User: The target is a DUF2283 domain-containing protein from Bacteria candidate phyla.

Target sequence: MIKNVNMKIQYDKIADAMYIYFKKGAVAQTKKISNRVLLDLDKEGNVLGMELLVASSQMSKKEIGKVSFEAPVYA

Starting nanobody, numbered sequentially: QVQLVESGGGSVQAGGSLRLSCAASGNTSSLFYMGWFRQGPGKEREGVASIRLNVGTAYYTDSVKGRFTISQDNAKNTIYLQMNSLKPEDTAMYFCAGSVEVYILKFAKESYDYWGRGTQVTVSS

Model: All structures and binding outcomes here are computed predictions, not assay measurements.

User: The first variant takes the nanobody's Thr57 to Met in CDR2 and Tyr103 to Trp in CDR3. Thr57 touches target Leu53, and Tyr103 target Tyr19 and Tyr21. Is the change neutral for binding?

Model: Yes, about neutral in the prediction, so the starting design remains the current lead. Met57 adds target Lys32, Asn35 and Leu38. Trp103 hydrogen-bonds to target Tyr19 and reaches Val27 and Leu48, yet the added contacts bring no clear gain.

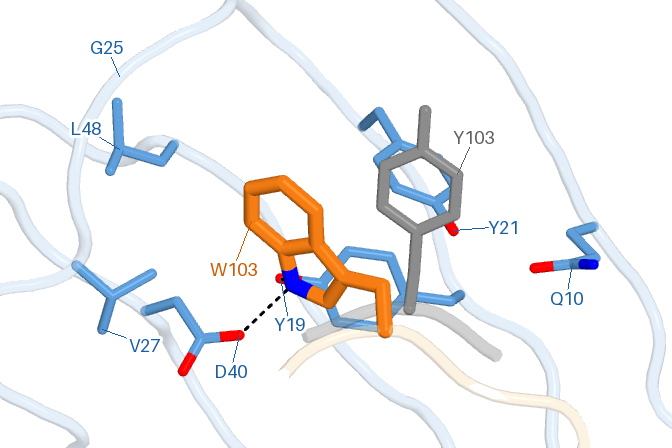
Tyr103 to Trp near target Tyr19 and Tyr21, with the old side chain gray, the new orange and target residues blue. Each close-up shows one of several predicted models, with close polar atoms joined by dashes; the text goes by what most predictions agree on, which may be fewer bonds.

User: Next come Thr57 to Ser and Val102 to Phe. Val102, in CDR3, touches target Val27. What's the effect on binding?

Model: Positive, as predicted, and both mutations are kept. Ser57 only grazes the target, while Phe102 spreads across target Tyr19, Tyr21, Val27 and Asp40. A ring plausibly suits this aromatic patch, though neither mutation is tried alone.

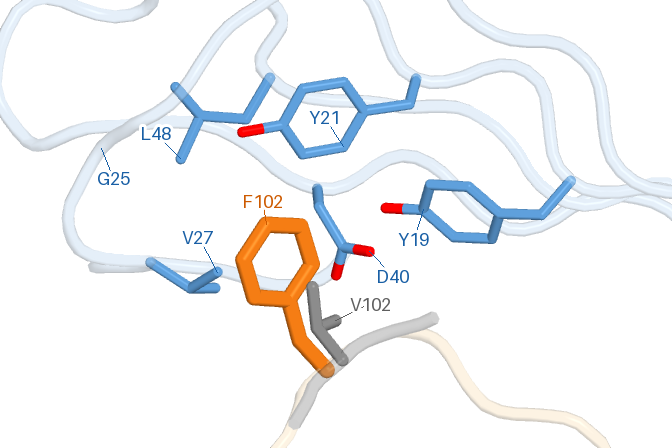
Val102 to Phe near target Tyr19, Tyr21 and Val27.

User: Now Phe32 to Tyr in CDR1, Val100 to Arg and Tyr103 to Phe. Phe32 touches target Val27, Val100 has no lasting contact, and Tyr103 meets both target tyrosines. Is binding impaired?

Model: Not at all; predicted binding improves, making this the current lead. Tyr32 hydrogen-bonds to the target's Val27 backbone, Phe103 adds target Lys8 and Gln10, and Arg100 stays unengaged. Either aromatic swap could contribute.

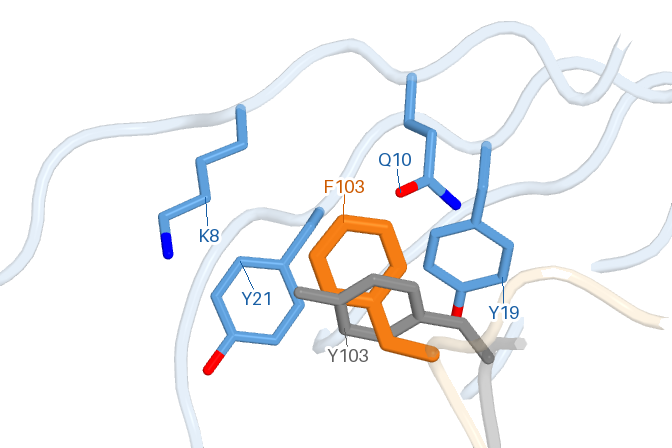
Tyr103 to Phe near target Lys8, Gln10, Tyr19 and Tyr21.

User: Do Tyr32 to Asp, Phe102 to Trp and Leu105 to Arg enhance binding? Tyr32 holds target Val27, Phe102 now covers target Tyr19, Tyr21, Val27 and Leu48, and Leu105 touches target Gln10 and Asp12.

Model: No, predicted binding is diminished. Asp32 disengages and Arg105 loses target Asp12 despite their opposite charges. Those losses may outweigh Trp102's new hydrogen bond to the target's Gly25 backbone.

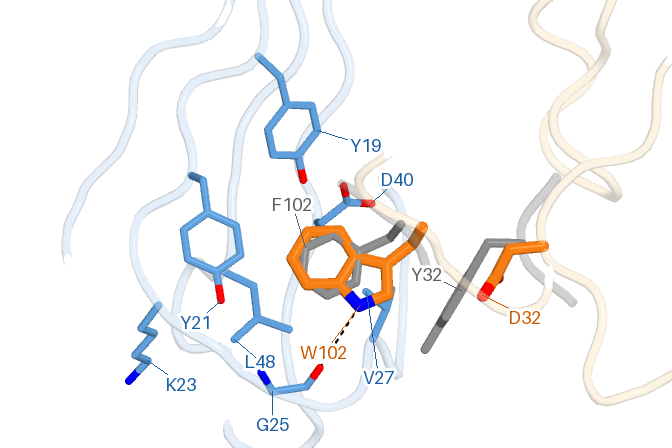
Phe102 to Trp and Tyr32 to Asp near target Tyr21, Gly25 and Val27.

User: Take Ser57 to Val, Phe102 to Val and Leu105 to Pro. Ser57 skims target Leu38 and Leu53; the others touch the aromatic patch and target Gln10 and Asp12, respectively. Is this neutral?

Model: No, it's predicted to be very detrimental. Val57 rests against both leucines, but Val102 keeps only the tyrosines and Pro105 merely brushes target Asp12. Proline also restricts the backbone, which could distort CDR3.

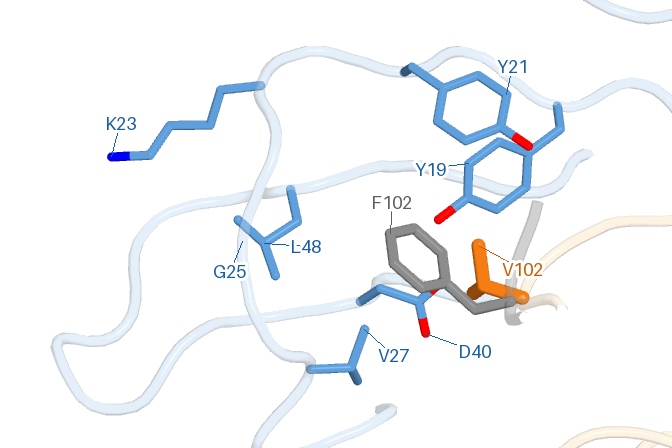
Phe102 to Val near target Tyr19, Tyr21 and Val27.

User: What's the effect of Tyr32 to Trp, Tyr59 to Glu and Phe103 to Tyr? Tyr32 bonds to target Val27, and Phe103 spans target Lys8, Gln10 and the tyrosines. Tyr59, in CDR2, touches target Ala15, Ala17 and Leu53 and hydrogen-bonds to Glu51.

Model: Strongly negative, by prediction. Trp32 loses the backbone bond, Tyr103 shifts toward target Asp40, Gly49 and Met50, and Glu59 retains only target Ala15. A carboxylate near target Glu51 is probably repelled.

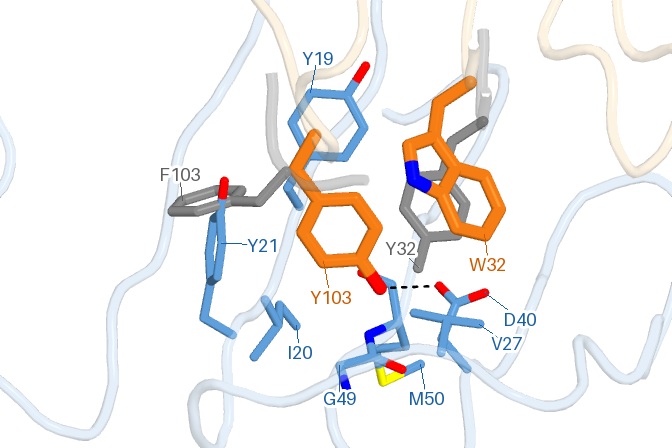
Phe103 to Tyr and Tyr32 to Trp near target Tyr19, Val27 and Asp40.

User: Consider Tyr59 to Phe, Phe103 to Asp and Phe107 to Val. The first two have the contacts just described, and Phe107 lies against target Ile14 and Ala15. Is binding impaired?

Model: Yes, severely in the model. Phe59 lacks the hydroxyl that bonds to target Glu51, and Val107 loses target Ala15. Asp103 forms a salt bridge with target Lys8, but a charge may be a poor substitute for a ring beside the tyrosines.

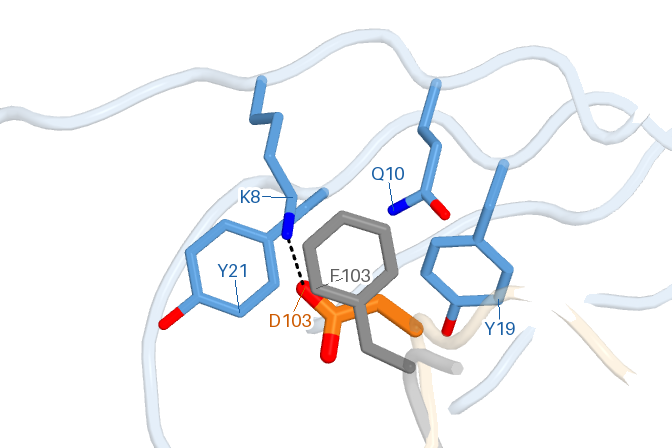
Phe103 to Asp near target Lys8, Gln10 and Tyr19.

User: Do Phe102 to Tyr, Lys106 to Ser and Phe107 to Tyr enhance binding? Both phenylalanines touch largely nonpolar patches. Lys106 touches target Ala15, salt-bridges to Glu51 and bonds to Asp12 through its backbone.

Model: No, predicted binding falls sharply, and no reliable pose emerges. Serine cannot supply the salt bridge, a plausible cause, but the new contacts are unknown.

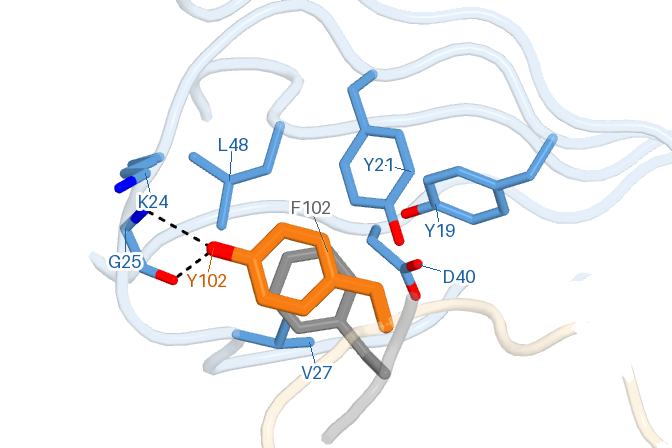
Phe102 to Tyr near target Tyr19, Tyr21 and Val27.

User: Are Tyr32 to Phe, Ser57 to Val and Phe102 to Val neutral together? The old residues meet target Val27, the edge of Leu38 and Leu53, and the aromatic patch, respectively.

Model: Yes, predicted binding is similar, and the current lead stands. Phe32 still touches target Val27, Val57 meets both leucines, and Val102 touches target Tyr19, Val27 and Asp40. Both valines being tolerated here points to Pro105 in the earlier large drop.

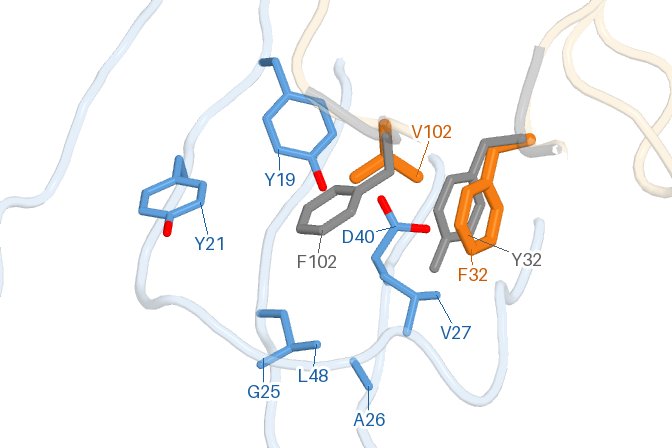
Phe102 to Val and Tyr32 to Phe near target Tyr19 and Val27.

User: What's the effect of Tyr32 to Phe with Phe103 to Leu? Tyr32 holds target Val27, and Phe103 covers target Lys8, Gln10, Tyr19 and Tyr21.

Model: Heavily negative in the prediction. Neither new residue keeps a stable contact, and Phe102 loses most of its patch. Since Phe32 is tolerated in the previous variant, position 103 probably needs a flat ring to seat the loop.

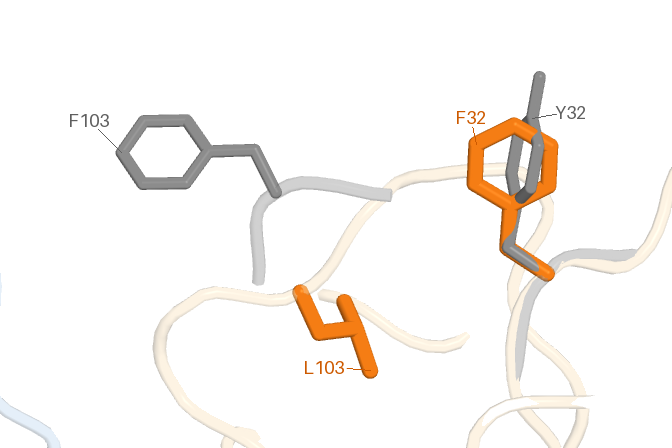
Phe103 to Leu and Tyr32 to Phe, with the old binder laid onto the new pose and no target residue near enough to draw.

User: Now Thr28 to Ile, Arg52 to Tyr and Ser57 to Val. Thr28 has no steady contact, and Ser57 grazes the target leucines. Arg52, in CDR2, hydrogen-bonds to target Thr30 and salt-bridges to Asp40. Is binding impaired?

Model: No, it's predicted to be enhanced, and this becomes the current lead. Tyr52 hydrogen-bonds to both of arginine's partners and leans on target Leu38. Val57 meets target Leu38 and Leu53, nanobody Asn54 bonds to target Thr30, and Ile28 stays clear. Combining hydrogen bonds with nonpolar packing may suit this mixed surface better than a salt bridge does.

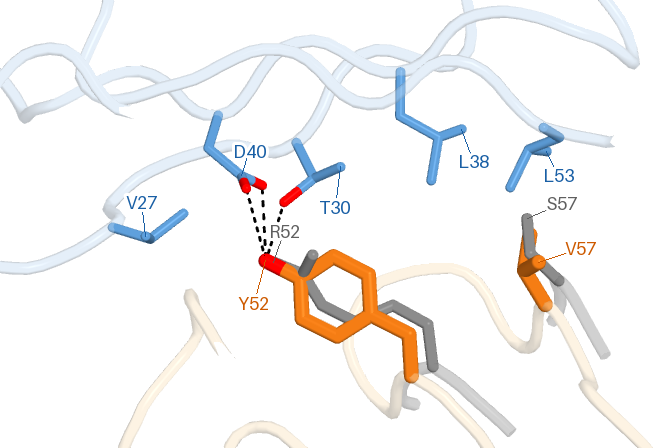
Arg52 to Tyr and Ser57 to Val near target Thr30, Leu38, Asp40 and Leu53.

User: Do Tyr33 to Phe, Phe103 to Tyr and Lys106 to Arg enhance binding? Tyr33 brushes target Glu51, Phe103 keeps its usual partners, and Lys106 salt-bridges to Glu51.

Model: No, predicted binding weakens. Phe33 disengages, Tyr103 matches phenylalanine's contacts, and Arg106 adds a salt bridge to target Asp12. These contacts don't readily explain the decline.

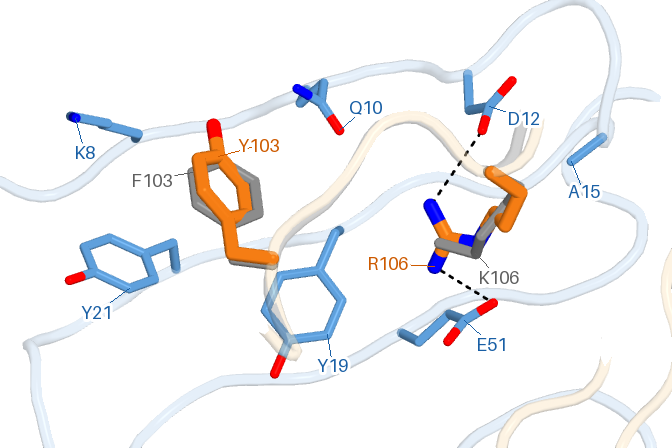
Phe103 to Tyr and Lys106 to Arg near target Asp12, Tyr19 and Glu51.

User: Are Tyr32 to Leu, Phe103 to Tyr and Leu105 to Phe neutral? The old residues touch target Val27; Lys8, Gln10 and the tyrosines; and Gln10 and Asp12, respectively.

Model: No, they're modelled as detrimental. Tyr103 and Phe105 keep those partners, while Leu32 touches target Val27 without the backbone bond. Phe32 also lacks that bond and can be tolerated, so the cause is unclear.

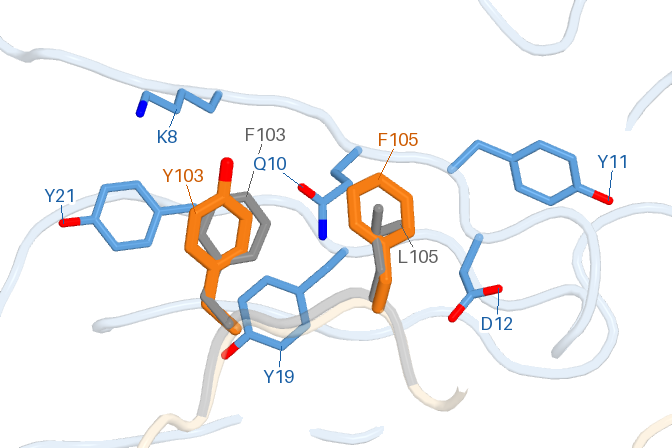
Phe103 to Tyr and Leu105 to Phe near target Gln10, Asp12 and Tyr19.

User: What's the effect of Tyr33 to Lys and Phe102 to Ile? Tyr33 skims target Glu51, and Phe102 covers the aromatic patch.

Model: Strongly negative, as computed, with no trustworthy pose. The similar valine can be tolerated at 102, which casts some suspicion on Lys33.

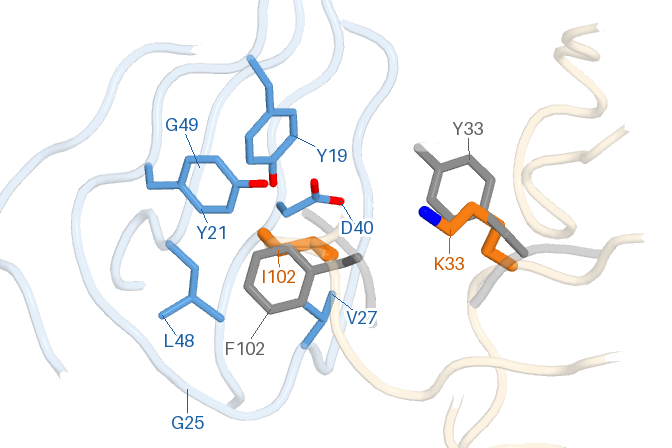
Phe102 to Ile and Tyr33 to Lys near target Tyr19, Tyr21 and Val27.

User: Is binding impaired by Tyr59 to Gly and Phe107 to Val? Tyr59 touches target Ala15, Glu51 and Leu53, and Phe107 target Ile14 and Ala15.

Model: Yes, greatly in the prediction, and the pose is uncertain. Removing both rings around target Ala15, along with a hydrogen bond to Glu51, probably leaves this region unsupported.

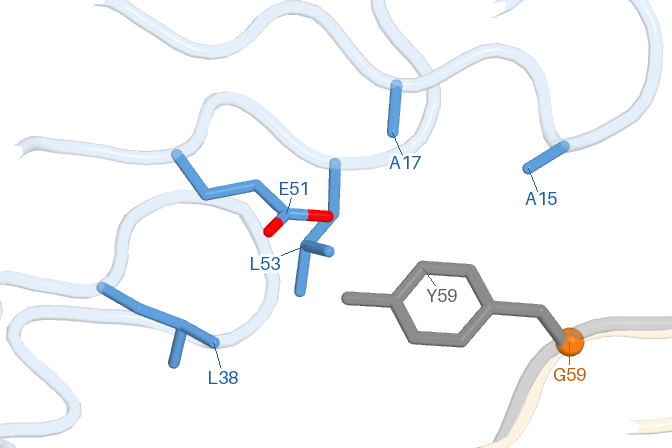
Tyr59 to Gly near target Ala15, Glu51 and Leu53, with the variant laid onto the earlier design's pose.

User: Do Tyr32 to Leu, Leu105 to Arg and Phe107 to Tyr enhance binding? The old residues touch target Val27; Gln10 and Asp12; and Ile14 and Ala15, respectively.

Model: No, expected binding drops steeply, again without a dependable pose. Added polarity at 105 and 107 may disturb packing, but the three mutations cannot be separated.

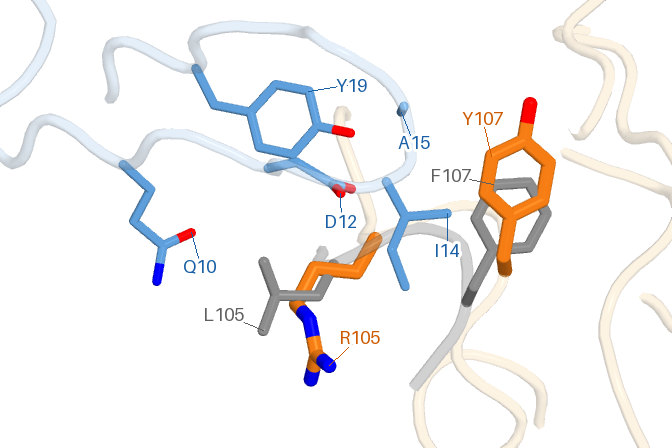
Phe107 to Tyr and Leu105 to Arg near target Gln10, Asp12 and Ile14.

User: Are Phe102 to Gln, Ile104 to Val and Lys106 to Tyr neutral? Phe102 covers the aromatic patch, Ile104 grazes target Gln10 and Asp12, and Lys106 salt-bridges to target Glu51.

Model: No, they're predicted to be highly detrimental. Gln102 keeps only target Val27, Val104 just brushes Asp12, and Tyr106 replaces the salt bridge with a hydrogen bond. Lost packing and lost charge pairing may both matter.

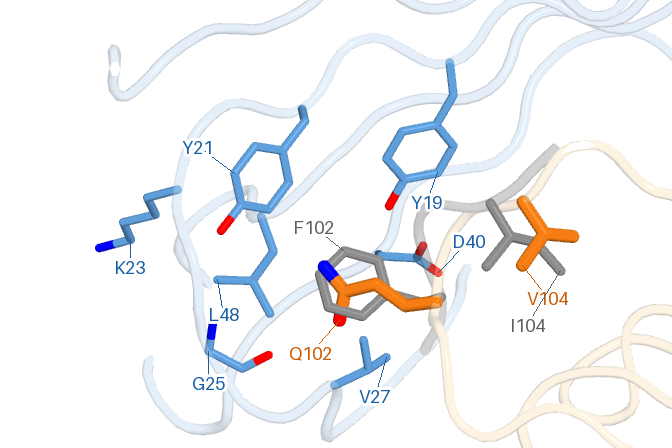
Phe102 to Gln and Ile104 to Val near target Tyr19, Tyr21 and Val27.

User: Which design is best overall, and what does this target want?

Model: The current lead, with a confidently modelled interface and far better predicted binding than the start. It carries Ile28, Tyr32, Tyr52, Val57, Arg100, Phe102 and Phe103.

Its sequence: QVQLVESGGGSVQAGGSLRLSCAASGNISSLYYMGWFRQGPGKEREGVASIYLNVGVAYYTDSVKGRFTISQDNAKNTIYLQMNSLKPEDTAMYFCAGSREFFILKFAKESYDYWGRGTQVTVSS

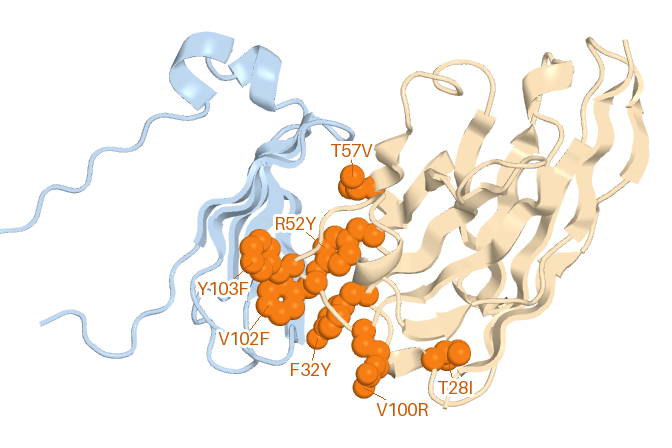
The whole final complex, target pale blue and binder pale orange, with side chains that differ from the start as orange spheres.

The predictions favor nonpolar rings against the target's Tyr19 and Tyr21, especially Phe103, with Phe102 more replaceable. They favor Tyr32 at target Val27, Tyr52 across target Thr30, Leu38 and Asp40, and compact Val57 by the target leucines. Target Glu51 appears to want Tyr59's hydroxyl and Lys106's positive charge, while Leu105 and Phe107 cover the stretch from target Gln10 to Ala15.

They disfavor proline at 105, nonaromatic residues at 103, and replacing Tyr59, Lys106 or Phe107, though all of this is inferred from combined mutations. Extra contacts or salt bridges alone do not reliably improve predicted binding.